Client: The target is exodeoxyribonuclease III.

Target sequence: MSDNRAIVFFDLEATGLDTTVCHIIQLSAVSGDRVFNVYTLPDRELTESATRVTGFTVSDGKLFLKGTPVNTVPLADALTSFIDFLRSFRSPVLLAAHSAMRFDAPVLRRVLRELSLLQEFKQVAAGFLDTFPLSKNLFRLSSYSQVNMVRHFLKKTYDAHNAVEDATMLQELFNKWHPSTRDISRVTSPI

Starting minibinder: GLAKMYNQLSEDKYARIYKRKDLEKFFFFFKMAVKKVADRGKGNLTDEELKDAKEDAQKLRDDLNEFKPESDAEKKDVDEILKMVSEFQKVLAQ

Predicted complex (target, then binder):
Amino acid sequence: MSDNRAIVFFDLEATGLDTTVCHIIQLSAVSGDRVFNVYTLPDRELTESATRVTGFTVSDGKLFLKGTPVNTVPLADALTSFIDFLRSFRSPVLLAAHSAMRFDAPVLRRVLRELSLLQEFKQVAAGFLDTFPLSKNLFRLSSYSQVNMVRHFLKKTYDAHNAVEDATMLQELFNKWHPSTRDISRVTSPI
Amino acid sequence: GLAKMYNQLSEDKYARIYKRKDLEKFFFFFKMAVKKVADRGKGNLTDEELKDAKEDAQKLRDDLNEFKPESDAEKKDVDEILKMVSEFQKVLAQ
Repeated sequence: MSDNRAIVFFDLEATGLDTTVCHIIQLSAVSGDRVFNVYTLPDRELTESATRVTGFTVSDGKLFLKGTPVNTVPLADALTSFIDFLRSFRSPVLLAAHSAMRFDAPVLRRVLRELSLLQEFKQVAAGFLDTFPLSKNLFRLSSYSQVNMVRHFLKKTYDAHNAVEDATMLQELFNKWHPSTRDISRVTSPI
Repeated sequence: GLAKMYNQLSEDKYARIYKRKDLEKFFFFFKMAVKKVADRGKGNLTDEELKDAKEDAQKLRDDLNEFKPESDAEKKDVDEILKMVSEFQKVLAQ
């Protein structure tokens, strides 16, 4: 029963890396062939490094990705839609991200708390699964960055630059690794 | 000491070293680990905080070892960051 819990791979792009103040720009999630992707217009400037890494810019109140405008929704609607996406699974999911406990989880918790959505989120998400310690527990590699592991296990080169692509690659890695229930539980944290 | 190291890590010149998303993230987390130890002292960290600081330093070291400098100036900057990582790791090991 608990062995059939869905794993949803997610990634977020933000205005910067300070988890206490950054604003979400893109939230993406994949599970099997199901894809969630949403953009939100941040109300604070991106750091120069965030723009360089992600390709997001803000001009005239619009969000651009590598010069192409993208449709955005208000942050509260983005998170409500994300919760609805997660609710569509049979039971509360595990949310997986690489270094989730250092970046993705604290950002998401803060934003959900600020929007009074954290308790609703806990009804659809059972925990965070951090694929960084998972990979360290399973393998002996020179680097556990996602780019390095995609090259090593999947024989692909890609630039980490888009939340949908990042989440998709992480799912492919996880499926290749086929970790046991015990491996997963050792690196899972409550919401 | 570590306060000086934090100020050095905040210099603009290192921005050109972390162009990759994972390297930028690891650089930032290392810098914040240095600040935490500088502000609070190693002995006031929880076991989990100490473990996180050790992991942050090692993650950055691993990725910098794979970084390919494009100039002597970039190579010097990478070597400076690696020296700071080594100094921090020694502090944590005491």

Consultant: However plausible, the structures and binding effects here are all predictions, not measurements.

Client: The binder's Asp63 hydrogen-bonds to target Ser143. Would you expect asparagine in place of Asp63 to loosen its hold?

Consultant: Yes, the predicted hold loosens, and no reliable pose emerges. Asparagine is similar in size but neutral, so the charge may matter. The starting design remains the reference, our best so far.

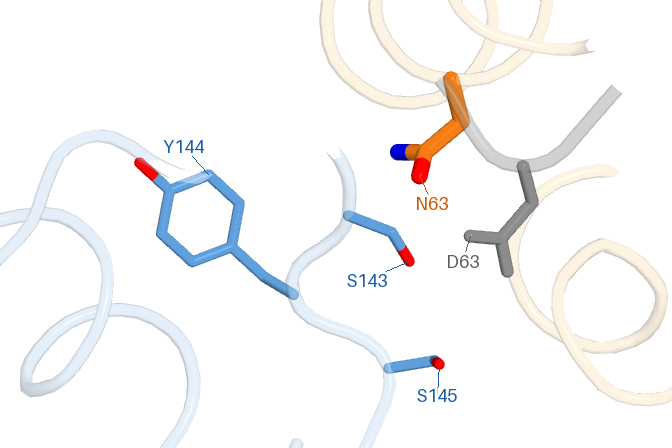
Asparagine (orange) in place of Asp63 (gray), with target Ser143, Tyr144 and Ser145 (blue). Dashes in these pictures mark polar contacts in a single prediction; the discussion ignores those that don't recur across predictions.

Client: What is your verdict on histidine in place of that same Asp63: help, hindrance or neither?

Consultant: A predicted hindrance, again without a settled pose. The ring may be a poor substitute for a compact carboxylate accepting serine's hydrogen bond.

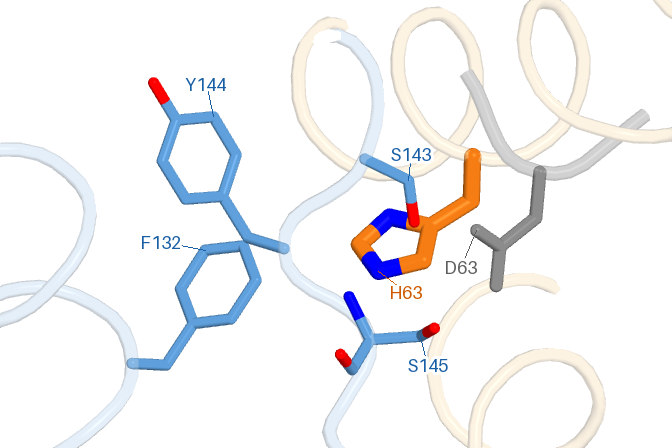
Histidine in place of Asp63, with target Phe132, Ser143 and Ser145.

Client: Binder Phe28 rests against target Leu17 and Asp18. Would a variant with lysine in place of Phe28 bind less well than the reference?

Consultant: Yes, less well, by prediction. Its placement is uncertain, but a flexible, charged side chain probably covers the target's leucine less well than a nonpolar ring.

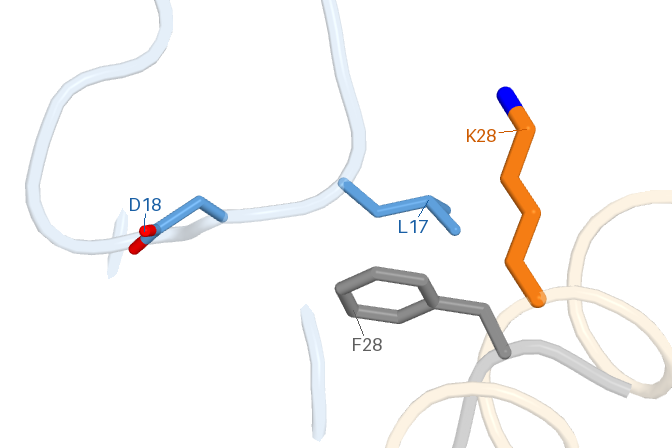
Lysine in place of Phe28, with target Leu17 and Asp18.

Client: Binder Asp62 grazes target Ser142 and Ser143, while binder Glu66 and Asp63 hydrogen-bond to them respectively. Does tyrosine in place of both Asp62 and Asp63, with leucine in place of Glu66, cost us anything?

Consultant: Yes, computed binding drops, with no dependable pose. Losing acidic partners for this serine loop could be responsible, though no single swap can be blamed.

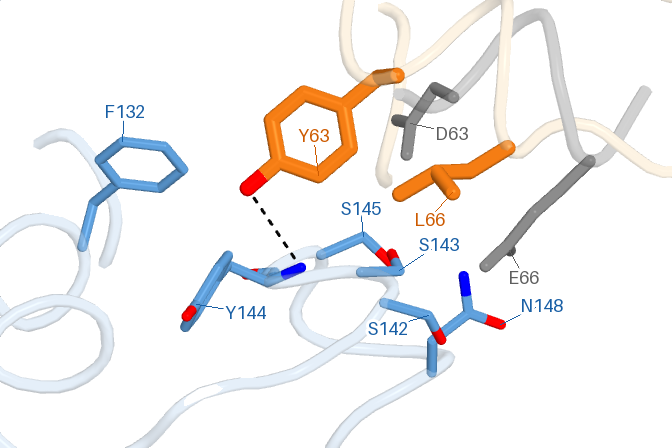
Tyrosine in place of Asp63 and leucine in place of Glu66, with target Ser142, Ser143 and Ser145.

Client: Binder Asp56 forms a salt bridge with target Arg102. Does tryptophan in place of Asp56 give tighter binding?

Consultant: No, modelled binding is weaker. The new contacts are unclear, but a neutral ring cannot keep that charge pairing, which likely matters.

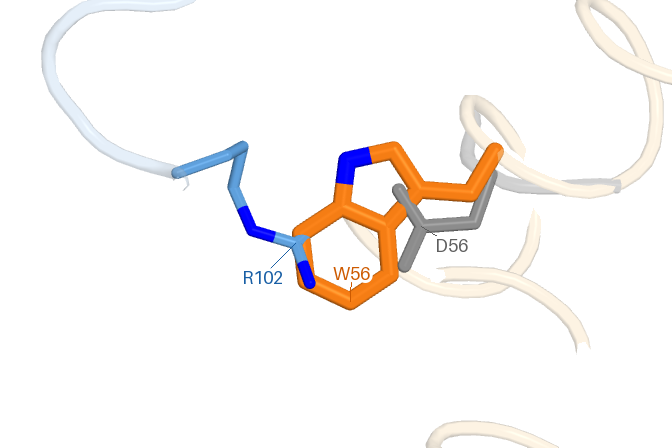
Tryptophan in place of Asp56, overlaid on the reference pose, with target Arg102.

Client: Binder Glu24 lies against target Leu17 and Val53 and hydrogen-bonds to Ser49. Would you expect asparagine in place of Glu24 to loosen the hold?

Consultant: No, the predicted hold tightens greatly, and this becomes the reference. Asn24 keeps the Leu17 contact. Elsewhere, binder Tyr18 meets target Ser49, binder Asp63 hydrogen-bonds to target Ser145, and binder Glu66 forms a salt bridge with target Arg151. The gain may reflect the whole binder settling differently, since the local contacts don't explain it.

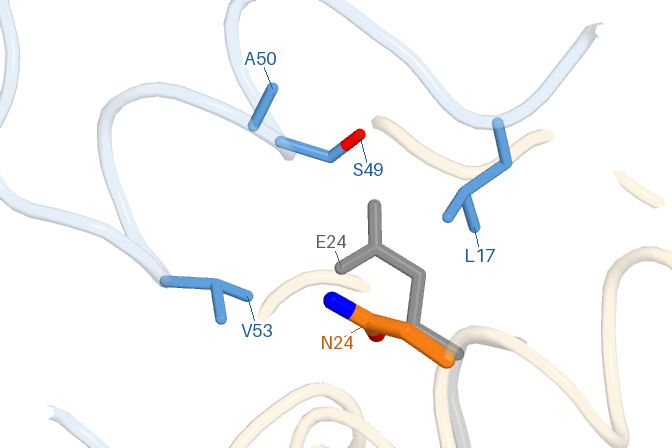
Asparagine in place of Glu24, with target Leu17, Ser49 and Val53.

Client: Arg20, in a binder loop, touches target Val147. Is threonine in place of Arg20 a help, a hindrance or neither?

Consultant: A help, as computed, so it joins Asn24 in the reference. Thr20 still touches Val147, whose nonpolar side chain may prefer a small, uncharged neighbour. Binder Ala15 trades packing for a backbone hydrogen bond with target Arg52, and binder Lys21 reaches target Val53, though some packing against target Ser49 and Gln146 goes.

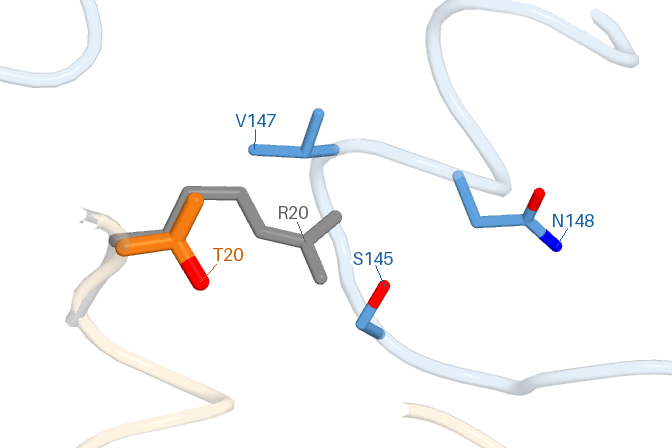
Threonine in place of Arg20, with target Ser145, Val147 and Asn148.

Client: Binder Asp22 sits against target Ser145 and hydrogen-bonds to the backbone of target Gln146. Would the variant with threonine in place of Asp22 bind less well?

Consultant: Yes, far less well in the prediction, and it finds no convincing pose. Branched, neutral threonine probably cannot reproduce the carboxylate's bond to the backbone.

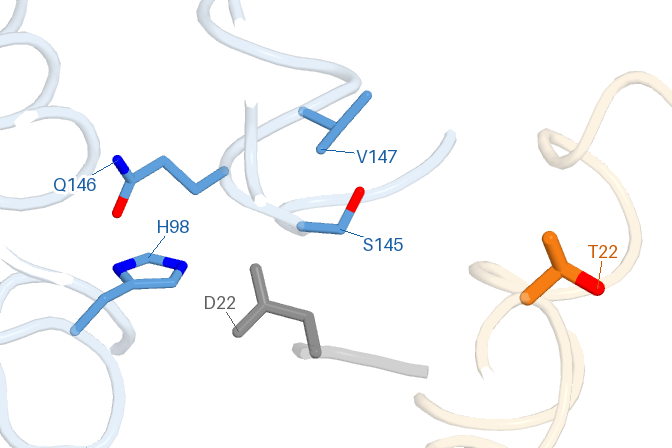
Threonine in place of Asp22, overlaid on the reference pose, with target Ser145 and Gln146.

Client: Binder Lys25 touches target Leu17 and Phe103, binder Phe29 touches target Arg102, and binder Asp63 bonds to target Ser143 and Ser145. Do serine in place of Lys25, tryptophan in place of Phe29 and glutamine in place of Asp63 cost anything together?

Consultant: Yes, much predicted binding is lost, and the pose is unresolved. Removing lysine's long packing surface or aspartate's charge could each contribute, but the effects aren't separable.

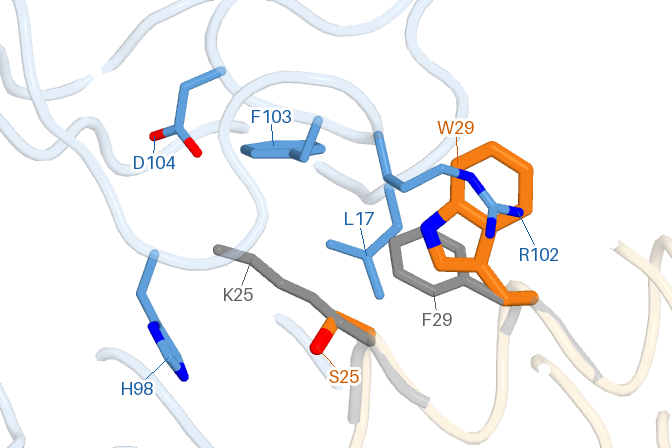
Tryptophan in place of Phe29 and serine in place of Lys25, overlaid on the reference pose, with target Leu17, Arg102 and Phe103.

Client: The binder's loop residue Lys19 only brushes target Val53. Does tyrosine in place of Lys19 tighten binding?

Consultant: No, computed binding is far weaker, with no trustworthy pose. Such a faint contact doesn't explain the loss.

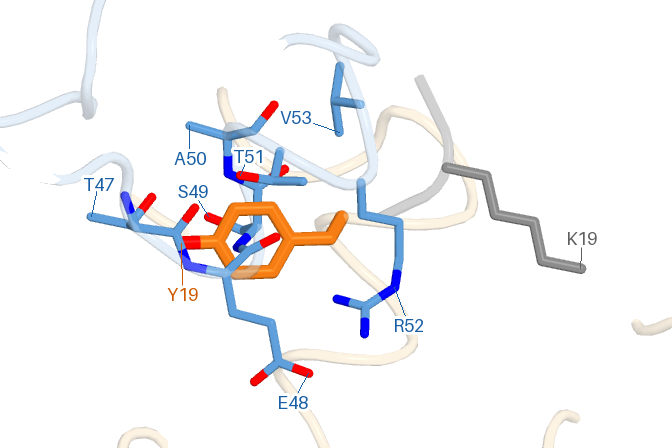
Tyrosine in place of Lys19, overlaid on the reference pose, with target Ser49, Arg52 and Val53.

Client: Binder Lys25 and Phe28 both contact target Leu17, and binder Asp63 holds its two target serines. Would you expect tryptophan in place of Lys25, with tyrosine in place of both Phe28 and Asp63, to loosen the hold?

Consultant: Yes, the modelled hold loosens sharply. Three larger side chains may crowd the interface, but without a clear pose that is conjecture.

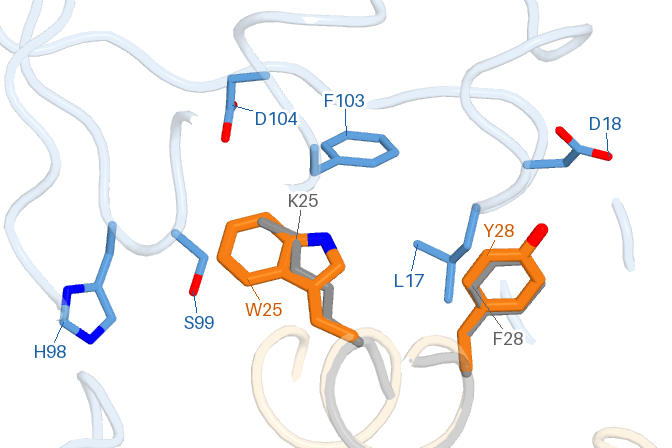
Tryptophan in place of Lys25 and tyrosine in place of Phe28, with target Leu17, Asp18 and Phe103.

Client: Binder Lys21 forms salt bridges with target Asp11, Glu13 and Asp166, and touches Val53. What is your verdict on asparagine in place of Lys21?

Consultant: Neither help nor hindrance is predicted, so the reference keeps lysine. Asn21 hydrogen-bonds to Glu13 and still touches Val53. Binder Ala15 loses its bond to target Arg52, while binder Asp12 gains hydrogen bonds to the backbone of target Glu48 and Ser49, perhaps offsetting the lost bridges.

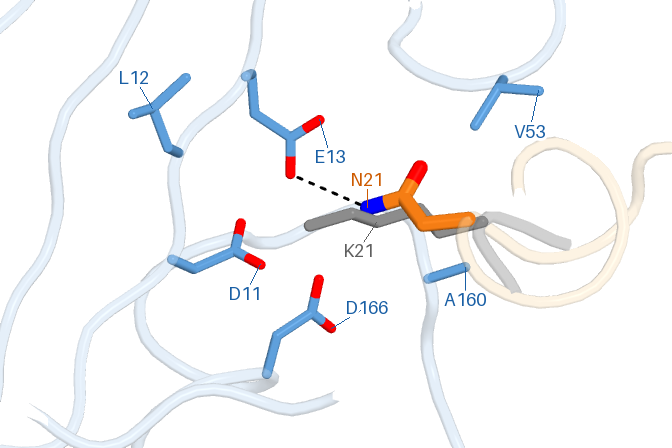
Asparagine in place of Lys21, with target Asp11, Glu13, Val53 and Asp166.

Client: Binder Tyr18 skims target Val53, binder Asn24 now touches target Leu17 and Val53, and binder Phe29 meets target Arg102. Would a variant with leucine in place of Tyr18, glutamate in place of Asn24 and tryptophan in place of Phe29 bind less well?

Consultant: No, it is expected to bind better, and all three swaps enter the reference. Leu18 hardly contacts Val53. Glu24 nestles against target Leu17, Ser49 and Val53, hydrogen-bonding to Ser49 and the Ala50 backbone. The broader Trp29 spans target Ser99 and Arg102. These added contacts may help, but no swap earns credit alone. Glutamate's return suggests that the best choice at position 24 depends on its surroundings.

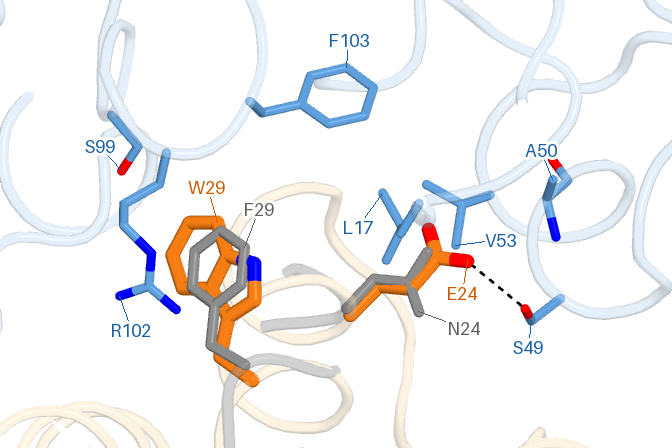
Glutamate in place of Asn24 and tryptophan in place of Phe29, with target Ser49, Ala50, Ser99 and Arg102.

Client: Binder Phe26 leans on target Phe132 and Ser145. Does histidine in place of Phe26 cost us anything?

Consultant: Yes, predicted binding falls steeply, leaving no well-defined pose. A smaller, more polar ring probably suits the target's phenylalanine poorly.

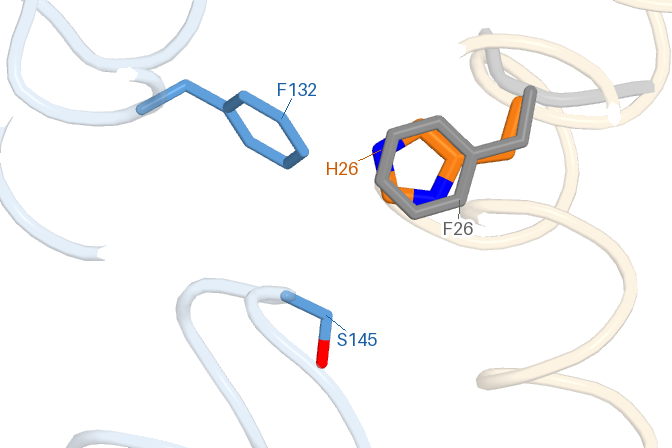
Histidine in place of Phe26, with target Phe132 and Ser145.

Client: Binder Lys21 pairs with the target's acidic cluster, binder Phe26 meets target Phe132, and binder Glu66 bonds to target Ser142. Do arginine in place of Lys21, isoleucine in place of Phe26 and histidine in place of Glu66 together tighten binding?

Consultant: No, modelled binding is far weaker. Arg21 keeps the salt bridges, and His66 keeps the Ser142 bond while touching target Ser143 and Asn148. Ile26 makes no lasting contact, and binder Asp63 loses its bond to target Ser145. Lost aromatic packing is a plausible cause, consistent with histidine at position 26, though it isn't isolated here.

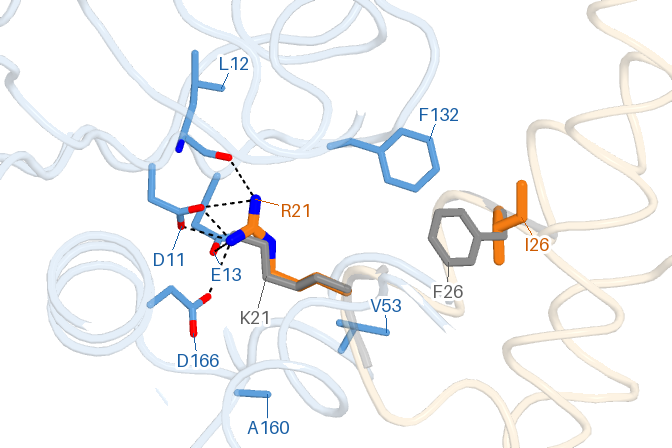
Arginine in place of Lys21 and isoleucine in place of Phe26, with target Asp11, Glu13, Phe132 and Asp166.

Client: Which design is best overall?

Consultant: The one with leucine in place of Tyr18, threonine in place of Arg20 and tryptophan in place of Phe29, with Glu24 as at the start. It is predicted to bind far better than the starting design.

Its sequence: GLAKMYNQLSEDKYARILKTKDLEKFFFWFKMAVKKVADRGKGNLTDEELKDAKEDAQKLRDDLNEFKPESDAEKKDVDEILKMVSEFQKVLAQ

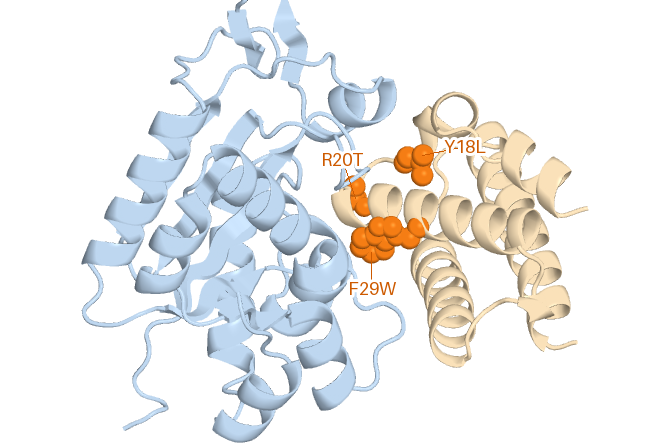
The final complex, with the target pale blue, the binder pale orange and side chains that differ from the start as orange spheres.

Client: What does this target want from a binder?

Consultant: On the binder's third helix, the predictions favor aromatic rings: Phe26 against target Phe132, Phe28 against target Leu17, and Trp29, supported only in combination, against target Arg102. They also favor Asp22 for bonding to the target's backbone, probably a long side chain like Lys25, and compact Thr20 in the preceding loop. Binder position 21 accepts lysine or asparagine beside the target's acids, while position 24 takes asparagine or glutamate depending on context.

On the fourth helix, they favor short acids: Asp56 for target Arg102, and Asp63 for target Ser143 and Ser145. They argue against neutralizing or enlarging these aspartates, giving up the phenylalanines at binder positions 26 and 28, or assuming that a lightly contacting residue such as binder Lys19 is free to change.